Reading an antibody interface with a HicB family antitoxin

The starting design is an antibody Fv whose heavy chain lies against a helix and the neighbouring strand and loop of its target, while its light chain rests on the same loop. That target is a bacterial HicB family antitoxin from a type II toxin-antitoxin system.

Target sequence: MMGLFFTIETEEEADGRWIAEVMEIPGALVYGSTSEDAVAKVQALALRVVAERLECGEESPELISVSFKAA

Starting design: VH: EVQLVQSGAEVKKPGESLKISCKGSGYFFITSNIGWVRQMPGKGLEWMGIIFPFDSGTRYSPSFQGQVTISADKSITTAYLQWSSLKASDTAMYYCARMPLVGNLGAFDLWGQGTLVTVSS VL: DIVMTQTPLSSPVTLGQPASISCRSSQSLLYFQGKQLLSWLQQRPGQPPRLLIYEASKRFSGVPDRFSGSGAGTDFTLKISRVEAEDVGVYYCMQSLQLPITFGGGTKVEIK

Modelled complex:
Amino acid sequence: MMGLFFTIETEEEADGRWIAEVMEIPGALVYGSTSEDAVAKVQALALRVVAERLECGEESPELISVSFKAA
Amino acid sequence: EVQLVQSGAEVKKPGESLKISCKGSGYFFITSNIGWVRQMPGKGLEWMGIIFPFDSGTRYSPSFQGQVTISADKSITTAYLQWSSLKASDTAMYYCARMPLVGNLGAFDLWGQGTLVTVSS
Amino acid sequence: DIVMTQTPLSSPVTLGQPASISCRSSQSLLYFQGKQLLSWLQQRPGQPPRLLIYEASKRFSGVPDRFSGSGAGTDFTLKISRVEAEDVGVYYCMQSLQLPITFGGGTKVEIK
């Protein structure tokens, strides 16, 4: 079974914004007004990255699942 | 063709506003981060800040927080660097650079040609 | 903030001889899954910077194999095995582990 597993970390910034990061993709960071908002956005970003990888041949065409977990 | 093309050189007076641009083409804009880097004449590189085009989130270097505004327009794949009131000390070369997410580089793999900003009386 | 310290400041080199540039970070640059988030940039006279090495040791596409990077943690090295005239310029290390992104002060390589 070909699957990708992404680990999400969140942190509240000093200015009150929440940041979420997909650890397997350096620079995949988003801001949200809540931790839940930031998590939803970074998941969407990661899925767009995977889609782009598939389109340009940088991801296995046998990929069948993408999973997210909290760190 | 994958490239970042910056707006042309600027000659300004202290107190004037300025907005310079960085247009990306040939790649998916929203899955790459755009950083702005200053190089003062004869000096090294200074990171000014970064924009995450996916959500338009920004993060600034402490040295530049409150001094400039970074923004983007996803519909025309363009990032901006903006001053409300220029100072003579803003005279420098300004680069935009891309940090792509797809390649897992953790690095700026593509740089604009630079925009020379000269601020003098 | 992570402070990046490069040595030497200037490296005059005889054409065809090796050059070695050191970069030290104030904190480990070790990231998730063993990645070292250290890159090397080259800036030729009058040109924008360009990427040479990412993840401490991985050569970017189109970069000649005379450029190599090594190191881990806080201590990193860029080597040019045989310096050519086109290698004249300023070299910067850069960390992208945490924001703010920071650069080394630069090392000028020139032919003596």

Numbering runs sequentially along each chain. Heavy Phe28, Ile30, Thr31, Phe54 and Val102 line the target helix from Lys41 to Arg53, and heavy Leu101 sits between helix and loop. Heavy Phe52 and Asp55 meet the strand, while heavy Asn33 and light Tyr31, Phe32 and Leu37 meet the loop.

All structures, and all effects on binding, are computed rather than measured. Each step edits the best design so far, called the parent, and is compared with it.

What happens when heavy N33G in CDR-H1 is combined with heavy V102Y in CDR-H3?

Prediction: The design is far less likely to bind, by the model, and the parent stays. Heavy Asn33 hydrogen-bonds to the backbone of target Gly27, and heavy Val102 rests against target Val49, Glu52 and Arg53. Glycine has no side chain for that bond, and tyrosine may crowd the helix. The variant cannot be placed reliably on the target, however, and neither edit can be singled out.

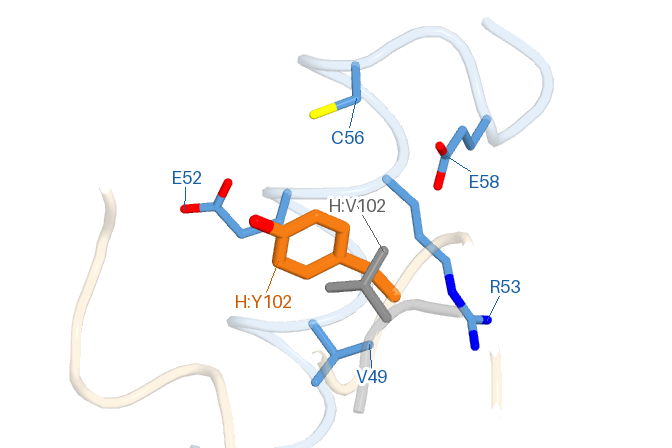
Heavy V102Y is shown near target Val49, Glu52 and Arg53, with the old side chain gray, the new one orange and target residues blue. Here and below, any dashes link polar atoms that lie close in one sampled model; the discussion ignores those that don't recur across predictions.

What does heavy N104S do in CDR-H3?

Prediction: Binding becomes far more likely in the model, and this variant becomes the parent. Neither asparagine nor serine holds a steady contact with the target here, so contacts do not explain the gain. The smaller side chain may suit the shape of the antibody loop.

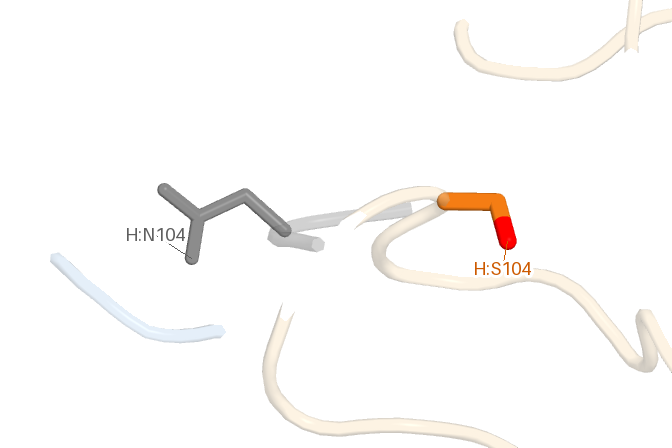
Heavy N104S is shown with the old binder laid onto the new pose and no target residue close enough to draw.

How does light Q33F fare in CDR-L1?

Prediction: The model finds it less likely to bind, so the edit is dropped. Light Gln33 only grazes target Glu24. Phenylalanine settles against that residue, but neighbouring light Phe32 loses its own contact there. One ring seems to displace another, with no polar group to offer the acid.

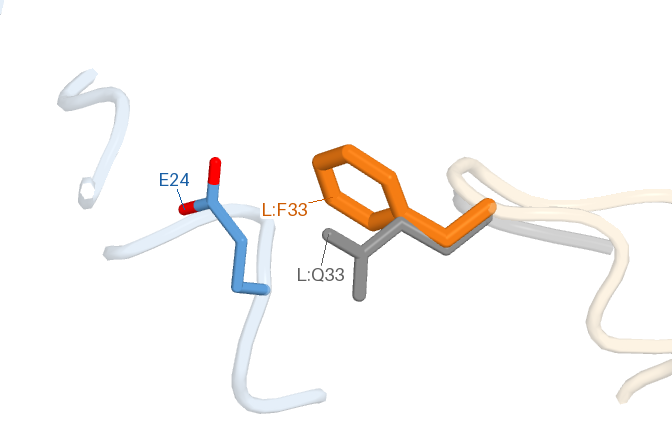
Light Q33F is shown beside target Glu24.

Suppose heavy I30G comes together with heavy L101Y. What follows?

Prediction: This pair is far less likely to bind, by the model, and is not kept. Heavy Ile30 leans on target Arg48, whereas glycine merely brushes target Leu45. Tyrosine keeps leucine's partners, target Ile25, Gly27, Ala28, Leu45 and Val49, and hydrogen-bonds to the Gly27 backbone, while its own backbone bonds to target Arg53. Yet heavy Thr31 and Val102 both lose target Val49. The ring may push its neighbours away, though the glycine could also contribute.

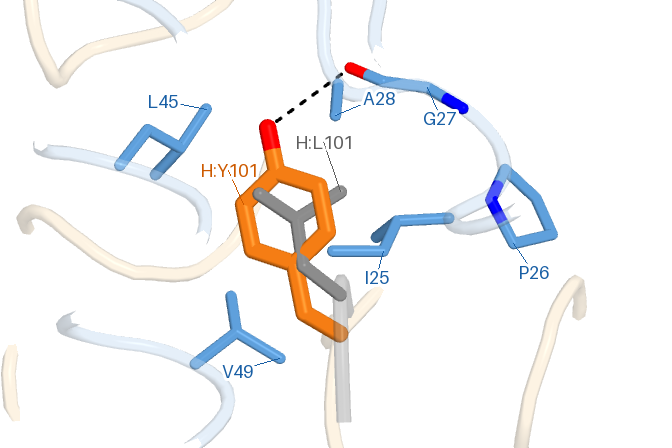
Heavy L101Y is shown among target Ile25, Gly27, Ala28, Leu45 and Val49.

What about heavy L101F on its own?

Prediction: The modelled chance of binding falls, and leucine stays. Phenylalanine reaches the same largely nonpolar pocket, and its backbone hydrogen-bonds to target Arg53. Next door, heavy Val102 gives up target Val49 and picks up target Glu58. The extra bulk plausibly shifts CDR-H3, trading a hydrophobic partner for a charged one.

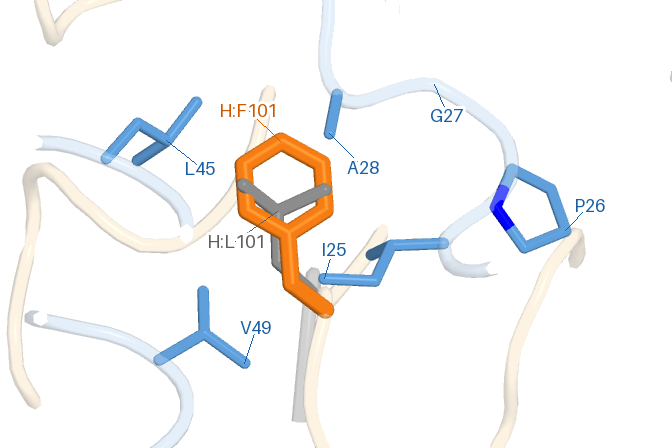
Heavy L101F is shown with target Ile25, Gly27, Ala28, Leu45 and Val49.

And if the edit is heavy L101V?

Prediction: By the model, binding is far less likely, so leucine stays again. Valine touches target Gly27, Ala28 and Val49 but misses Ile25 and Leu45. Heavy Thr31 loses target Arg48 and Val49, and heavy Val102 loses target Arg53. New contacts, from heavy Phe52 to target Tyr31 and from the heavy Thr58 backbone to target Arg17, do not compensate. The pocket appears to need leucine's reach without a ring's bulk.

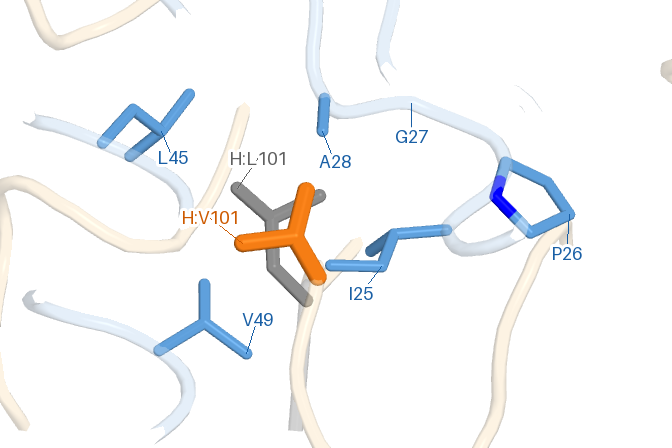
Heavy L101V is shown facing target Ile25, Gly27, Ala28, Leu45 and Val49.

What comes of heavy P53I in CDR-H2?

Prediction: The variant is more likely to bind, by the model, and takes over as parent. Neither residue steadily touches the target, so the cause is unclear. Replacing proline frees the backbone, which may help the flanking heavy Phe52 and Phe54 settle.

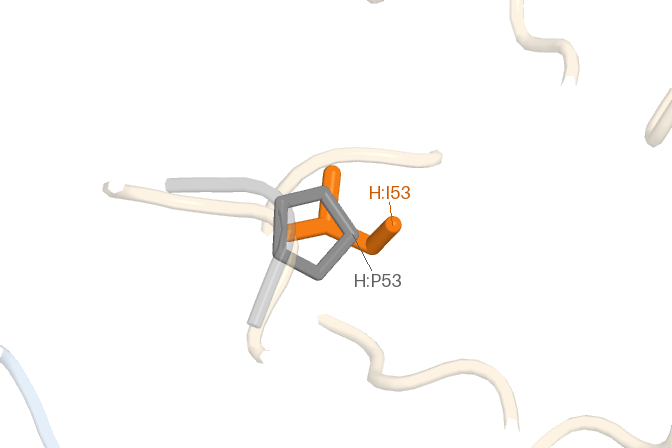
Heavy P53I is shown with no target residue near enough to draw.

How do heavy F28R and heavy T31Y work together in CDR-H1?

Prediction: They leave the design far less likely to bind in the model, and both are discarded. Arginine keeps phenylalanine's contact with target Glu52 and adds salt bridges to target Glu52 and Glu55. Tyrosine lies against target Arg48 and Glu52, without threonine's hydrogen bond to Glu52 or contact with target Val49. Heavy Ile30 also loses target Arg48, and heavy Phe54 loses target Lys41. A disturbed fit may outweigh the charge pairing, but this step cannot separate the edits.

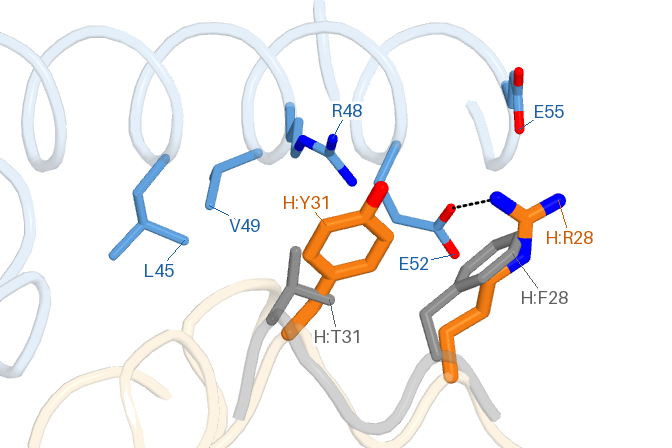
Heavy T31Y and F28R are shown along target Arg48, Val49, Glu52 and Glu55.

Where does heavy F28N, paired with light L97V, leave the design?

Prediction: It is more likely to bind, by the model, and both edits pass into the new parent. Asparagine stays against target Glu52 and adds a hydrogen bond, which an amide can donate and phenylalanine cannot. Light position 97, in CDR-L3, has no steady contact before or after. Light Tyr31 also regains the hydrogen bond to target Glu21 seen in the starting design. Either edit, or both, may be responsible.

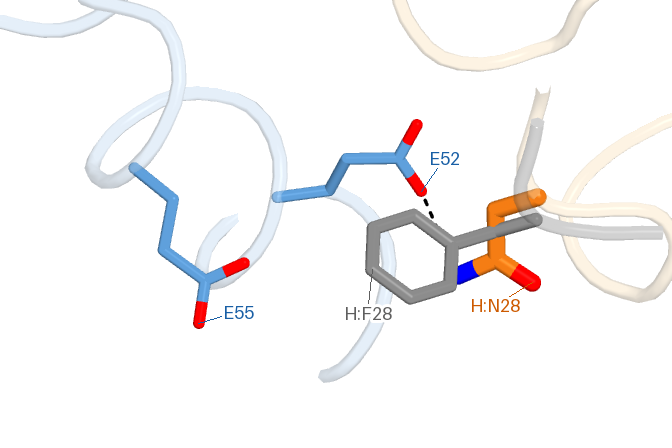
Heavy F28N is shown near target Glu52 and Glu55.

What is the effect of light F32H?

Prediction: The model rates binding about as likely as before, and the parent stands. Light Phe32 contacts target Thr7, Met23 and Glu24. Histidine lets go of Thr7 but hydrogen-bonds to Glu24, which light Gln33 now also rests against. The polar gain may offset the lost packing.

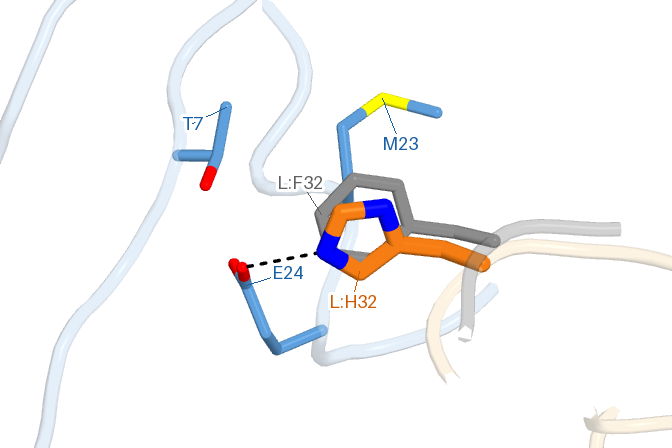
Light F32H is shown with target Thr7, Met23 and Glu24.

How does the design respond to heavy S104H?

Prediction: Its computed likelihood of binding hardly moves, so serine is retained. In this parent, heavy Ser104 hydrogen-bonds to target Arg53, while histidine makes no lasting contact. That bond seems dispensable, and the earlier gain may owe more to removing asparagine than to adding serine.

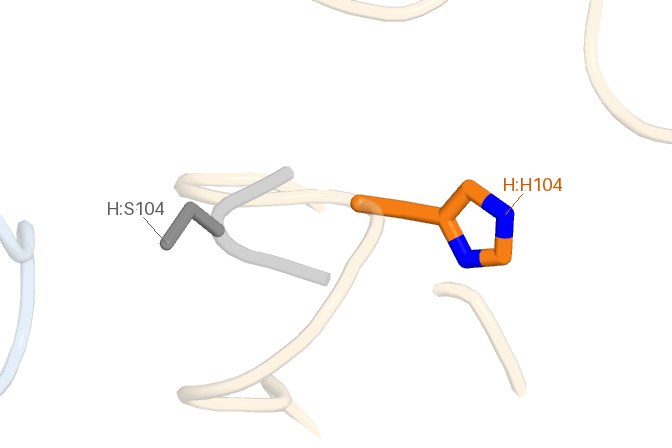
Heavy S104H is shown with the old binder overlaid on the new pose and no target residue within drawing range.

What if heavy T31V replaces a hydroxyl with a methyl group?

Prediction: The variant is about as likely to bind, by the model, and threonine stays. Valine preserves the contacts with target Arg48 and Val49 but loses the hydrogen bond to target Glu52. A compact, branched shape probably matters more here than that bond.

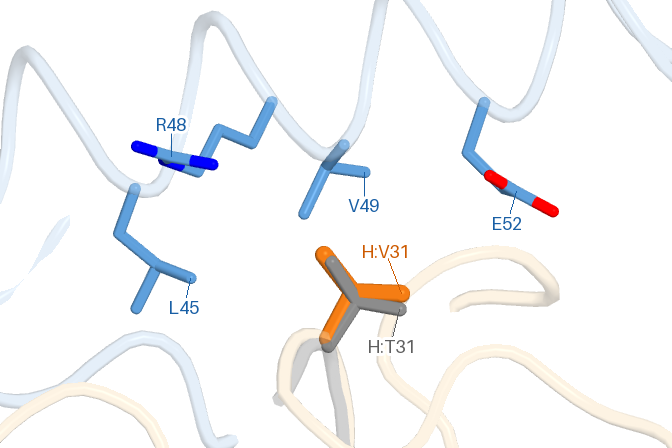
Heavy T31V is shown beside target Leu45, Arg48, Val49 and Glu52.

Next door, what does heavy I30P do?

Prediction: Modelled binding is about equally likely, and the parent is unchanged. Proline gives up isoleucine's contact with target Arg48 and only skims target Leu45. That contact seems to matter little, which casts suspicion on heavy L101Y in the earlier pair, although proline and glycine affect a backbone very differently.

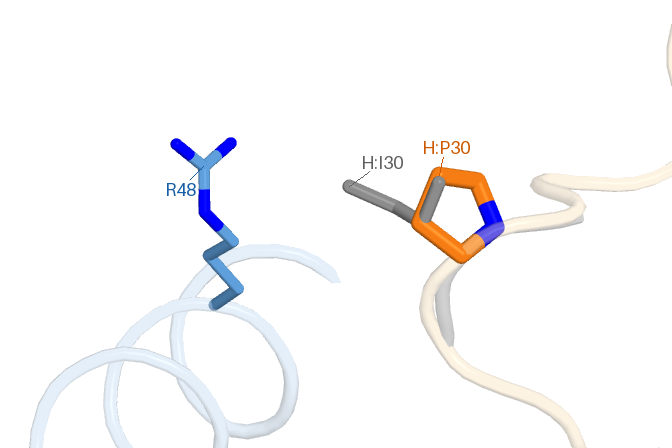
Heavy I30P is shown next to target Arg48.

What happens when heavy F54Y adds a hydroxyl in CDR-H2?

Prediction: The model sees binding as neither more nor less likely, and phenylalanine remains. Both rings lie against target Lys41, Leu45 and Arg48, though tyrosine loses target Ala44. Either ring can presumably cover the leucine and the nonpolar stems of the charged residues.

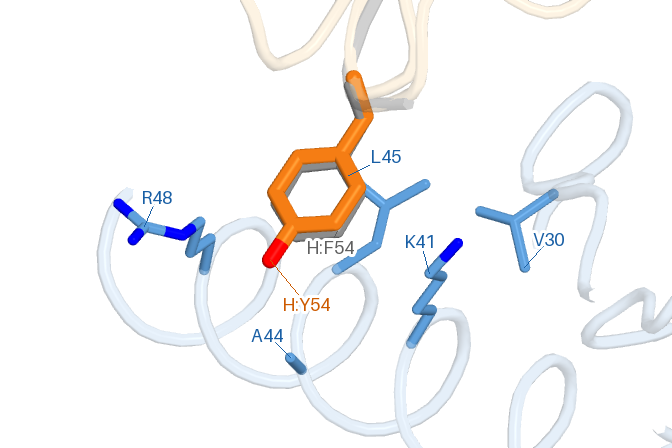
Heavy F54Y is shown among target Val30, Lys41, Ala44, Leu45 and Arg48.

How does a step combining heavy D55S and heavy R59G turn out?

Prediction: The chance of binding stays about level in the model, and neither edit is adopted. Like aspartate, serine touches target Val30 and hydrogen-bonds to the backbone of target Tyr31, so the charge appears unnecessary. Heavy Arg59 only brushes target Glu13, Ile19 and Tyr31, and glycine brushes just Tyr31. Light Lys35 gains a contact with target Pro26.

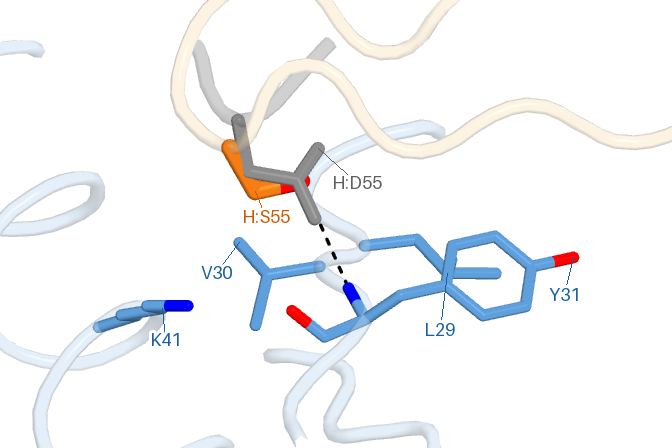
Heavy D55S is shown with target Leu29, Val30, Tyr31 and Lys41.

What do heavy N33Y and heavy V102A do together?

Prediction: By the model, the design is far less likely to bind, and the parent is kept. In the parent, heavy Asn33 bonds to the target Gly27 backbone, while heavy Val102 contacts target Glu52 and Arg53 and bonds to the latter through its backbone. Tyrosine may be too large and alanine too small, but no dependable pose emerges to show this, or to assign the loss to either edit.

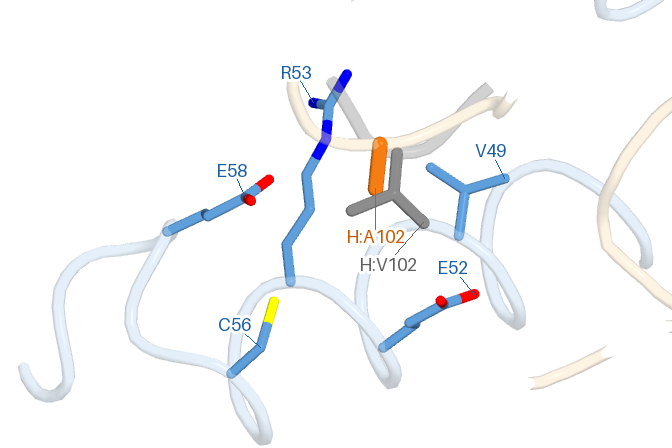
Heavy V102A is shown near target Val49, Glu52, Arg53, Cys56 and Glu58.

What follows from heavy G106N in CDR-H3?

Prediction: Binding is less likely in the model, so glycine stays. Heavy Gly106 scarcely reaches target Pro26, whereas asparagine presses against it. The added contact does not explain the decline. An amide may be poorly matched to proline's nonpolar ring, or the antibody loop may need glycine's flexibility.

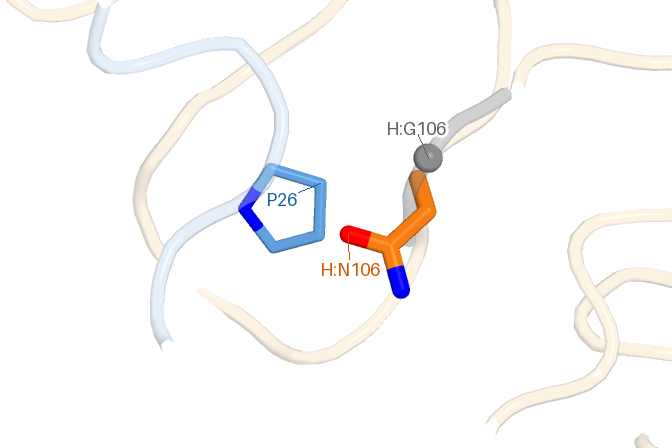
Heavy G106N is shown beside target Pro26.

How do light Y31L and light Q33G fare as a pair?

Prediction: The model makes this variant less likely to bind, and it is set aside. Light Tyr31 lies against target Met23 and Pro26 and hydrogen-bonds to target Glu21 and the Met23 backbone, while leucine only grazes Pro26. Glycine loses glutamine's faint touch on target Glu24. Elsewhere, heavy Phe54 gains target Val30 and heavy Leu101 loses target Ala28. Losing tyrosine's ring and hydroxyl is a plausible cause, though no step isolates it.

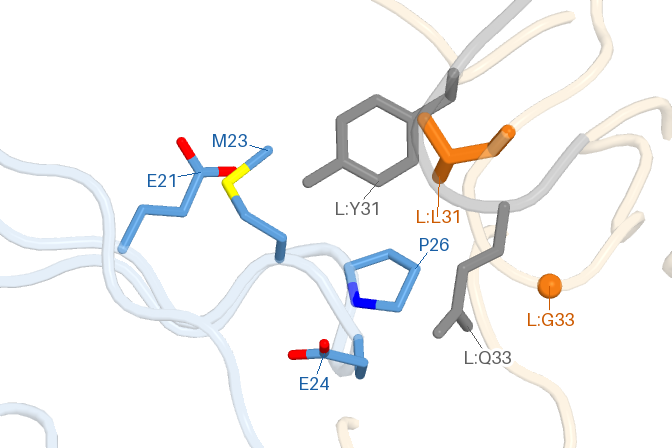
Light Y31L and Q33G are shown with target Glu21, Met23, Glu24 and Pro26.

The best design overall carries heavy F28N, P53I and N104S with light L97V. By the model, it is far more likely to bind than the start, and its interface is predicted with confidence.

Final design: VH: EVQLVQSGAEVKKPGESLKISCKGSGYNFITSNIGWVRQMPGKGLEWMGIIFIFDSGTRYSPSFQGQVTISADKSITTAYLQWSSLKASDTAMYYCARMPLVGSLGAFDLWGQGTLVTVSS VL: DIVMTQTPLSSPVTLGQPASISCRSSQSLLYFQGKQLLSWLQQRPGQPPRLLIYEASKRFSGVPDRFSGSGAGTDFTLKISRVEAEDVGVYYCMQSVQLPITFGGGTKVEIK

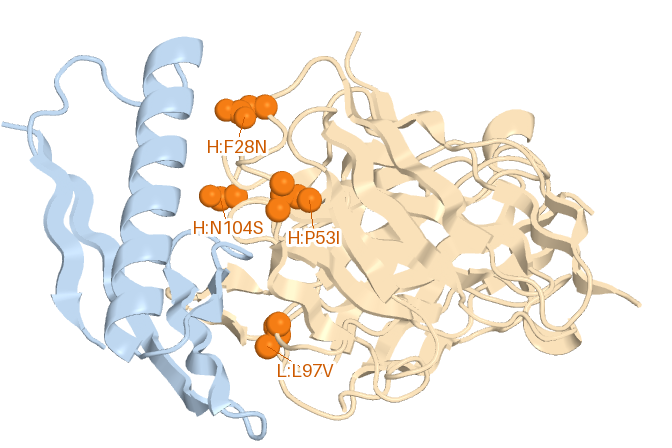
The whole final complex is shown with the target pale blue, the binder pale orange and side chains that differ from the start as orange spheres.

What, then, does this target want from a binder? The predictions favor leucine at heavy 101, spanning the nonpolar pocket between the target's loop and helix. On the evidence of paired edits, they also favor keeping heavy Asn33 at the target Gly27 backbone, heavy Val102 on the helix and light Tyr31 at target Glu21 and Met23, and placing heavy Asn28 beside target Glu52. They accept either compact branched residue tried at heavy 31, a small hydrogen-bonding residue at heavy 55, and either ring tried at heavy 54 and light 32. They prefer isoleucine to proline at heavy 53, and serine or histidine at heavy 104, perhaps for loop shape.

The predictions count against valine or a ring at heavy 101, phenylalanine at light 33, asparagine at heavy 106, heavy Arg28 together with heavy Tyr31, and resizing heavy 33 and 102 together. Across these steps, they favor preserving the fit of neighbouring residues over simply adding contacts.